# Reading a nanobody interface on an archaeal nucleotidyltransferase domain

The nanobody covered a surface where a largely hydrophobic helix face lay beside the exposed edge of a β-strand, with a short loop joining the two. This surface belonged to a nucleotidyltransferase domain-containing protein from a Thermoproteota archaeon. All structures and mutation effects were inferred from computed predictions of the interface, not measured.

Target sequence: MEDIIKPLSSRKEVLFAFLFGSAARGEASSLSDVDIGVFLDPSLSEEDMLEVLMEIASQLKVGIKGDLVLLNKASPSLAFEVIRGRALVVRDERALKEFVHRTLKIYHDRRHYDLRWARRILSR

Starting nanobody: QVQLVESGGGSVQAGGSLRLSCAASGSISSFNNVAWFRQAPGKGREGVAVIGLGTTYGDAVKGRFTISQDNAKNTLYLQMNSLKPEDTAMYYCAAISPYRINLTGLNPGSYDYWGQGTQVTVSS

Modelled complex:
């Protein structure tokens, strides 16, 4: 974990980061199955965010399996999976709380809409 | 909206060579991982070669296969030398979203875009 956390925590662009997926649920048997989500300073341009993402990936230990994902661009369903994981780095707690709140609101609204819409279409 | 089209498959005797090509409809340089996978009958998809942070090869092909790309032509290549009957498979070109980086590159579940495949058959 230290060799994953250090590349993340050493960069001020990283406002927070999560371990998610099978490793976060305790399903992984080794460190090789690691999915990491990073939320970068939203004042960065998309081009700068992608450059930072690539730099972080290059600093991670060779042979670590899994994905590094930019949370600033995550779909609602991916964002929901991420927040059910484990926080690795929290530099900006306000940004994290806003992300969690937004994710839960969007996920609830989308799920509620999908179920109601499906019932109306499929019923009777 | 990316289309990937493989070509260059065929039949060859053991010890022979083939060169696979994968033409991309969009800019291939915009992907963080581009790769070749293969699938033999009755088996799962297996990572063959990846260009990502660096170049990674599956253990079964290391030293015999070479992945390369030509960004000007939007084409990914796989040079396959010293072919063995065990290399017989459907070969697929794949690419990953710019907002995601697969740290090893060999996990097919992380790839978003896939070609239809090209058959390689190696006779003894």

Residues are numbered sequentially along each chain, not by an antibody scheme. At the start, the binder's CDR3 ran along the strand edge, with Tyr99, Ile101 and Leu103 making backbone hydrogen bonds to target Leu70, Leu68 and Gly66, respectively. CDR1 and CDR2 touched the helix. Each mutant was made from, and compared with, the best design so far, called the parent.

## 1. S110V

Ser110, in the binder's CDR3, hydrogen-bonded to Asp67 on the target strand. Replacing it with valine was predicted to impair binding severely, and the parent was kept. The mutant could not be placed reliably on the target. Valine has no hydroxyl, so the mutation probably deprived the carboxylate of a polar partner.

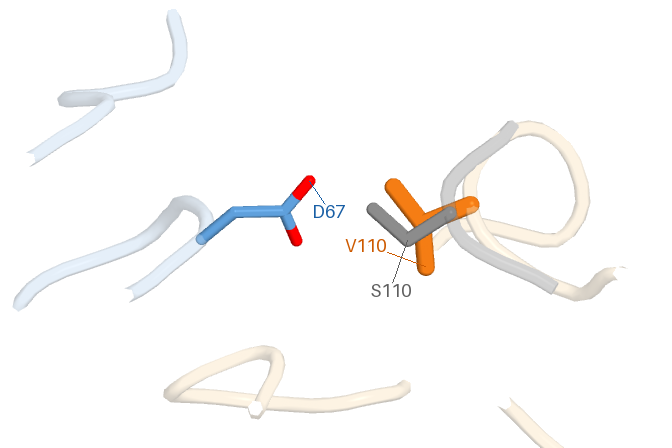
S110V beside target Asp67, with the old side chain in gray, the new one in orange and the target in blue. Only one of the repeated predictions is pictured each time, with dashes for its possible hydrogen bonds; only those that persist from model to model count as bonds in the text.

## 2. I101V

Binder Ile101 rested against Leu53, Met54 and Ala57 of the target helix. The valine mutant outperformed the parent in silico and replaced it. Val101 kept those neighbors and the backbone bond to target Leu68, so the contacts did not explain the gain. Perhaps the smaller β-branched side chain fitted more easily against the helix.

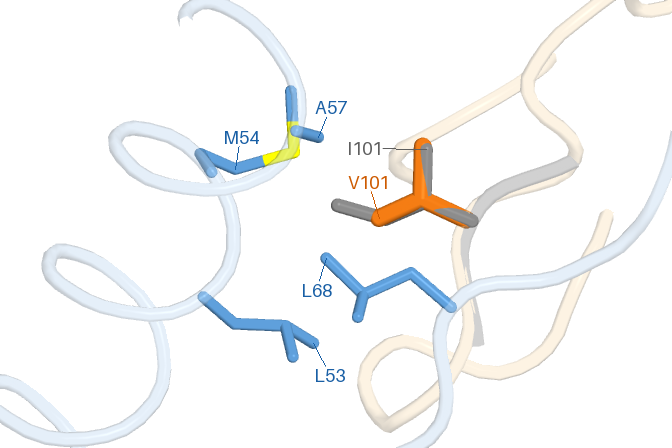
I101V among target Leu53, Met54, Ala57 and Leu68.

## 3. V101P/N102R/L103M

In the parent, Val101 paired with target Leu68, Asn102 hydrogen-bonded to target Gly66 and Asp67, and Leu103 sat among target Ala57, Leu60, Ile64 and Gly66. Changing all three brought a large predicted loss, and the mutant was dropped. No dependable complex emerged. Proline lacks the amide hydrogen used in strand pairing, which made it a plausible culprit, although its effect was not isolated.

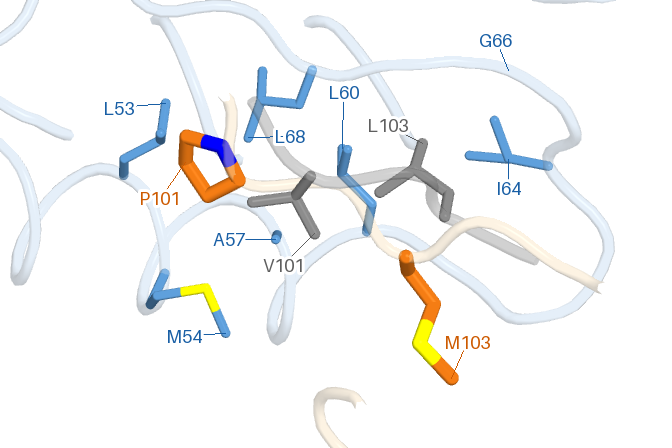
V101P and L103M, laid onto the parent's pose, with target Leu53, Met54, Ala57, Leu60, Ile64 and Leu68.

## 4. N32F/R100T/L103F

Asn32 in CDR1 touched target Met54, binder Arg100 lay against target Val69 and formed a salt bridge with Asp67, and binder Leu103 sat between helix and loop. The predicted effect was negative, so the parent stayed.

Phe32 additionally reached target Leu50 and Leu53, and Phe103 added target Lys65 and Leu68. However, Thr100 lost the salt bridge and the Val69 contact, and binder Val101 left target Met54. The added aromatic contacts apparently did not offset what was disturbed.

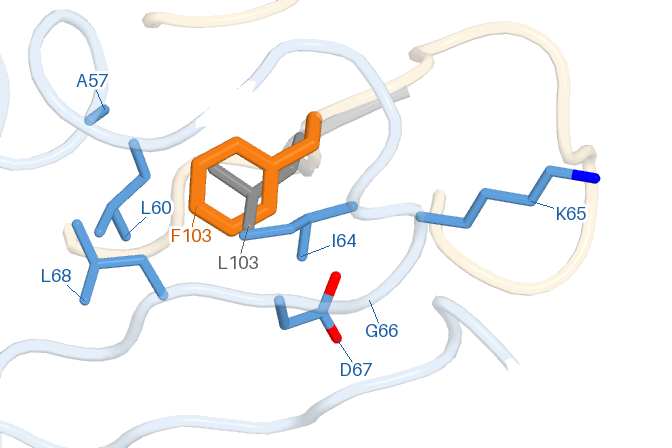
L103F with target Ala57, Leu60 and Ile64 through Leu68.

## 5. L53V/T104E

The binder's own Leu53, in CDR2, lay against target Ala57 and Ser58, while its Thr104 touched target Lys65. This mutant was predicted to bind more tightly and became the parent.

Val53 kept its helix contacts and added target Lys61, and Glu104 stayed against Lys65. A carboxylate near a lysine may have helped electrostatically, although no salt bridge was seen. Neither mutation could be credited alone.

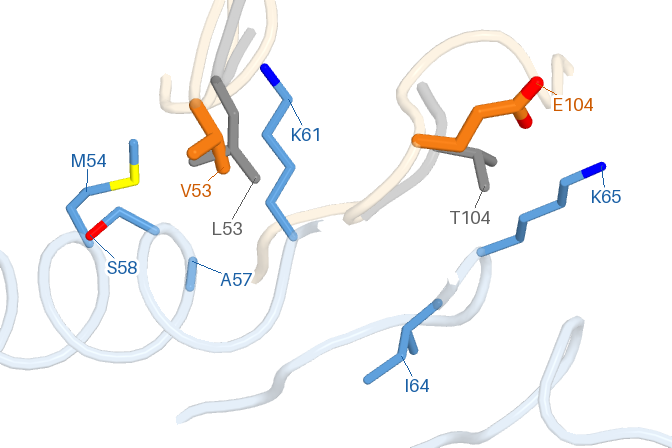
L53V and T104E with target Ala57, Ser58, Lys61 and Lys65.

## 6. V53L/Y99T

Binder Val53 touched target Ala57, Ser58 and Lys61. Binder Tyr99 spread over target Leu50, Leu70 and Lys73 and hydrogen-bonded to Glu46. The double mutant underperformed in silico and was set aside.

Leu53 added target Met54. Thr99 kept its backbone bond and still touched target Leu70 and Lys73, but no longer reached Glu46 or Leu50. In this background, either the lost reach or the return to leucine could have been responsible.

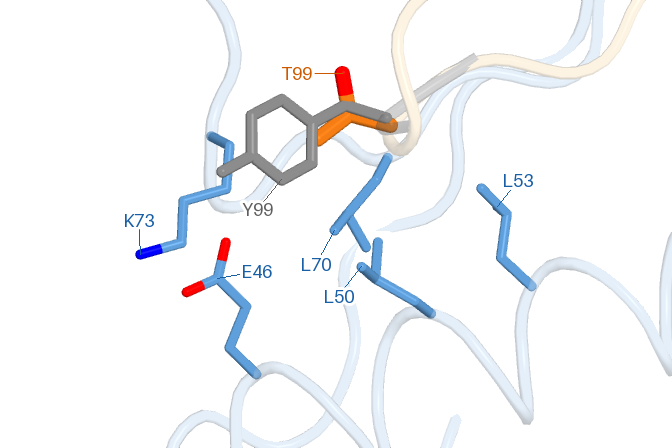
Y99T with target Glu46, Leu50, Leu53, Leu70 and Lys73.

## 7. P98I/R100Q/N102D

Binder Pro98 only grazed target Leu50 and Leu53, whereas Arg100 and Asn102 both engaged target Asp67. Together the mutations were predicted to impair binding, and none was kept.

Ile98 remained peripheral. Gln100 replaced the salt bridge with a neutral hydrogen bond, and Asp102 put a negative charge close to Asp67. Poorer charge matching around that target aspartate was the likely cause.

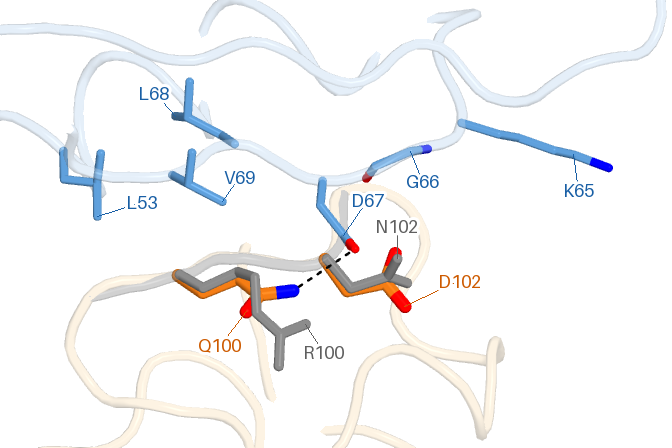
R100Q and N102D along target Lys65, Gly66, Asp67, Leu68 and Val69.

## 8. P98A/Y99R/L103Q

In the parent, Pro98 skimmed the helix, Tyr99 met target Glu46, Leu50, Leu70 and Lys73, and Leu103 touched target Ala57, Ile64 and Gly66. The predicted effect was strongly negative, leaving the parent in place. With no trustworthy arrangement to inspect, the cause was uncertain. Putting more polar side chains against hydrophobic surface at both ends of the paired segment may have loosened it.

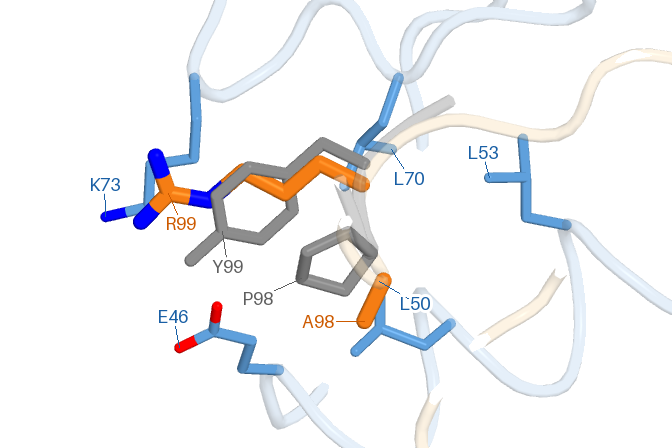
P98A and Y99R with target Glu46, Leu50, Leu53, Leu70 and Lys73.

## 9. N32W/Y99D/N102T

Binder Asn32 contacted target Met54, while Tyr99 and Asn102 hydrogen-bonded to target Glu46 and Asp67, respectively. The mutant was predicted to bind far more weakly and was discarded. Its position on the target was unresolved. An aspartate near Glu46 might have been repelled, or the tryptophan might have crowded the helix, but these possibilities could not be separated.

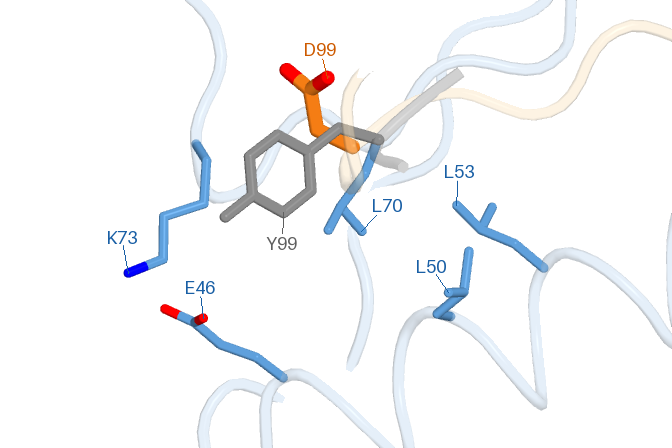
Y99D with target Glu46, Leu50, Leu53, Leu70 and Lys73.

## 10. N32D

Here only binder Asn32, the neighbor of target Met54, was changed. A large predicted loss followed, and asparagine was retained. The prediction settled on no reliable complex. Because aspartate is nearly the same shape as asparagine, the likely problem was its charge, which is costly to strip of water beside a hydrophobic helix face.

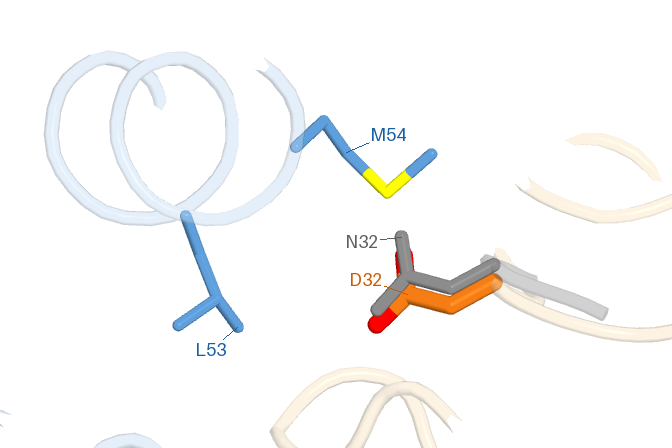
N32D beside target Leu53 and Met54.

## 11. G52W/L103K

Gly52 in CDR2 made only glancing contact with target Met54, and binder Leu103 nestled against target Ala57, Ile64 and Gly66. The mutant underperformed badly in silico and was not carried forward.

Trp52 met target Ala57, while binder Val53 traded target Ala57 and Lys61 for Met54. Lys103 kept the backbone bond and touched target Leu60 and Ile64. New contacts appeared elsewhere, including a hydrogen bond from binder Asn107 to target Asp33. The indole may have displaced CDR2, and the lysine probably suited its nonpolar surroundings poorly.

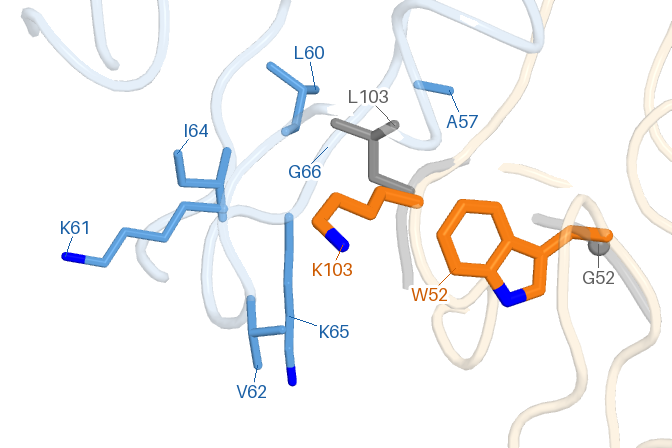
G52W and L103K with target Ala57, Leu60, Lys61, Ile64 and Gly66.

## 12. N32S/G54P/L103R

The parent's Asn32 touched target Met54, its Gly54 brushed target Lys61, and its Leu103 occupied the hollow between helix and loop. The combination was predicted to impair binding greatly, so the parent stood.

Neither Ser32 nor Pro54 held a consistent contact. Arg103 hydrogen-bonded to the target backbone at Ala57, Leu60, Lys61 and Ile64, and binder Glu104 gained a salt bridge to target Lys65. Meanwhile binder Val53, Tyr99 and Val101 lost touch with target Lys61, Leu50 and Met54, respectively. The new polar bonds seemed to come at the expense of the fit along the helix.

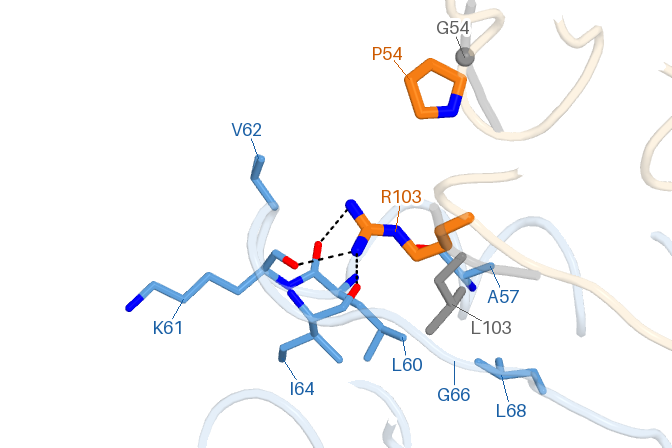
G54P and L103R with target Ala57, Leu60, Lys61, Ile64 and Gly66.

## 13. Y99W/V101I

Binder Tyr99 hydrogen-bonded to target Glu46, and Val101 faced target Leu53, Met54 and Ala57. Enlarging both gave a predicted loss, and neither change was adopted.

Trp99 covered the same residues as tyrosine but lacked the Glu46 bond, while Ile101 reproduced valine's contacts. Since mutant 2 had favored valine, the return to isoleucine plausibly contributed.

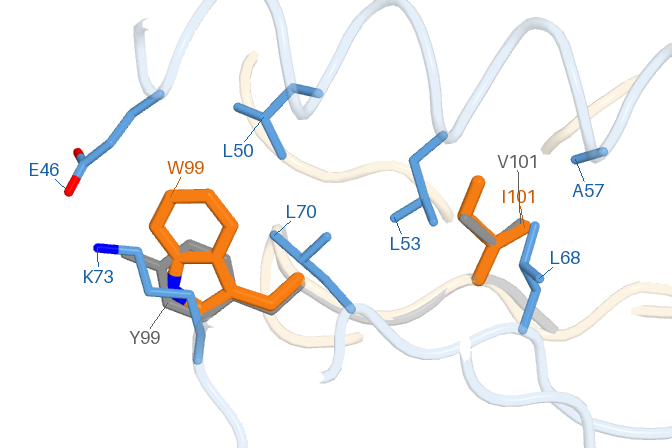
Y99W and V101I with target Glu46, Leu50, Leu53, Ala57, Leu68, Leu70 and Lys73.

## 14. V101I/N102T/L103V

Along CDR3, Val101 faced the helix, Asn102 bonded to target Asp67, and Leu103 touched target Ala57, Ile64 and Gly66. This mutant was predicted to bind much more weakly and was rejected.

The backbone bonds survived, and Thr102 still bonded to Asp67. Val103, however, lay against target Lys61 and Ile64 and no longer met Ala57, and binder Tyr99 lost target Leu50. Valine may have been too short for the hollow, though the other mutations could have shared the blame.

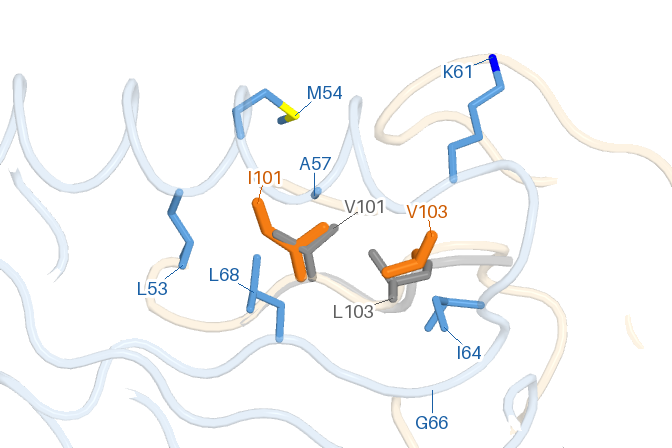
V101I and L103V with target Leu53, Met54, Ala57, Lys61, Ile64 and Gly66.

## 15. G52Y/V53M

In CDR2, Gly52 scarcely reached target Met54, and Val53 rested on target Ala57, Ser58 and Lys61. The predicted effect was negative, and the parent was unchanged.

Both new side chains contacted Met54, but Met53 gave up Lys61, and binder Val101 lost its own contact with Met54. A bulkier CDR2 may have competed with CDR3 for the same patch of helix.

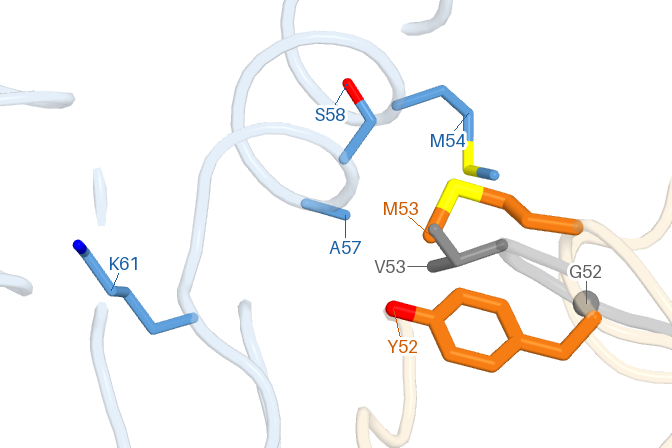
G52Y and V53M with target Met54, Ala57, Ser58 and Lys61.

## 16. N33Q/V53L/Y99T

Asn33 in CDR1 had no persistent contact with the target. Binder Val53 lay on the helix, and Tyr99 reached target Glu46, Leu50, Leu70 and Lys73. These mutations were predicted to improve binding, and all were carried forward.

Leu53 touched target Met54, Ala57 and Ser58, and its backbone hydrogen-bonded to Lys61. Thr99 kept target Leu70 and Lys73, while Gln33 still did not engage the target. Mutant 6 had made the other two changes to the same parent, so N33Q accounted for the difference between them. Direct contacts did not explain this, but glutamine may have altered how the binder's loops sat.

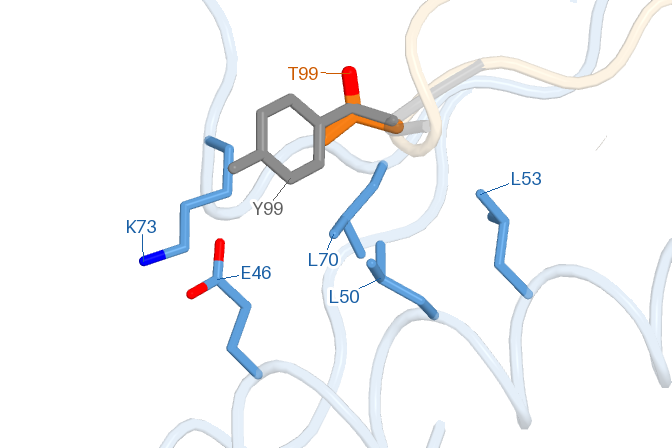
Y99T among target Glu46, Leu50, Leu53, Leu70 and Lys73.

## 17. L103R

Binder Leu103, still against target Ala57, Ile64 and Gly66, was now mutated alone. The result was a large predicted loss, and leucine stayed.

As in mutant 12, Arg103 bonded to the surrounding target backbone and binder Glu104 formed a salt bridge with target Lys65. Yet binder Pro98 and Thr99 lost their packing against target Leu50 and Leu70, and the bond from Ser110 to target Asp67 disappeared. Accommodating a long, charged side chain probably shifted the rest of CDR3.

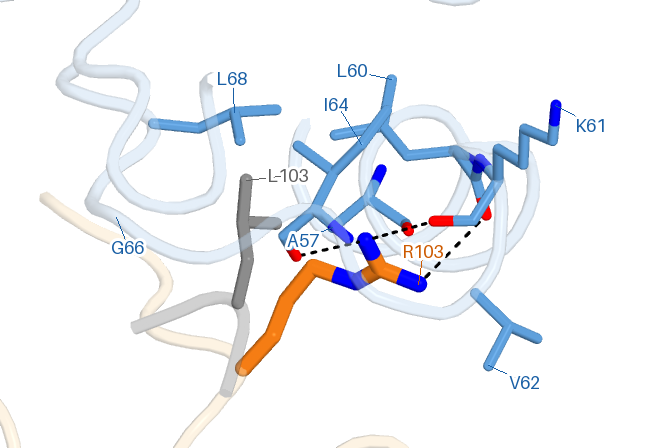
L103R with target Ala57, Leu60, Lys61, Ile64, Gly66 and Leu68.

## The best design and what the target favored

Mutant 16 was the best overall. It differed from the start by N33Q/Y99T/I101V/T104E, far outperformed it in silico, and had a confidently predicted interface.

Final nanobody: QVQLVESGGGSVQAGGSLRLSCAASGSISSFNQVAWFRQAPGKGREGVAVIGLGTTYGDAVKGRFTISQDNAKNTLYLQMNSLKPEDTAMYYCAAISPTRVNLEGLNPGSYDYWGQGTQVTVSS

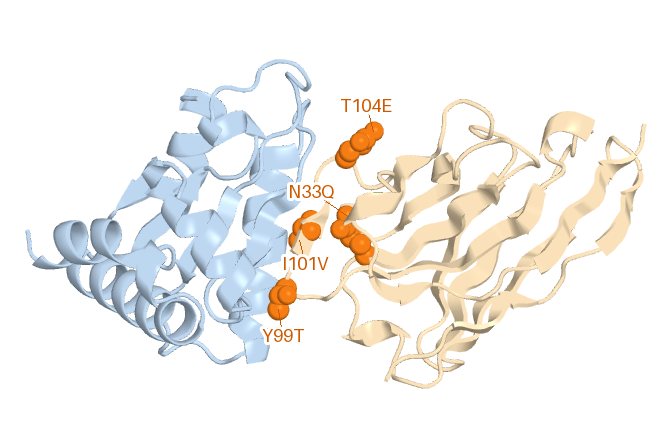
The whole final complex, with the target in pale blue, the binder in pale orange and the side chains changed by N33Q/Y99T/I101V/T104E as orange spheres.

The predictions favored a CDR3 whose backbone at positions 99, 101 and 103 paired with target Leu70, Leu68 and Gly66. Position 101 did best with a compact valine against the helix, and position 103 with leucine in the hollow by target Ala57 and Ile64. Position 99 accepted tyrosine, or threonine when accompanied by the binder's Gln33 and Leu53.

On the polar side, the predictions favored surrounding target Asp67 with a positive charge and hydrogen-bond donors, supplied by binder Arg100, Asn102 and Ser110. Glutamate at 104 was compatible with target Lys65. Against the helix, the preferred binders had a neutral asparagine at 32, glycine at 52, and valine or leucine at 53.

The clearest things to avoid, each tested alone, were valine at 110, aspartate at 32 and arginine at 103. Combined mutations also cautioned against proline within the paired strand, an acid beside target Asp67, and bulky aromatics at 32 or 52. Added contacts often accompanied a predicted loss when existing CDR3 contacts were given up.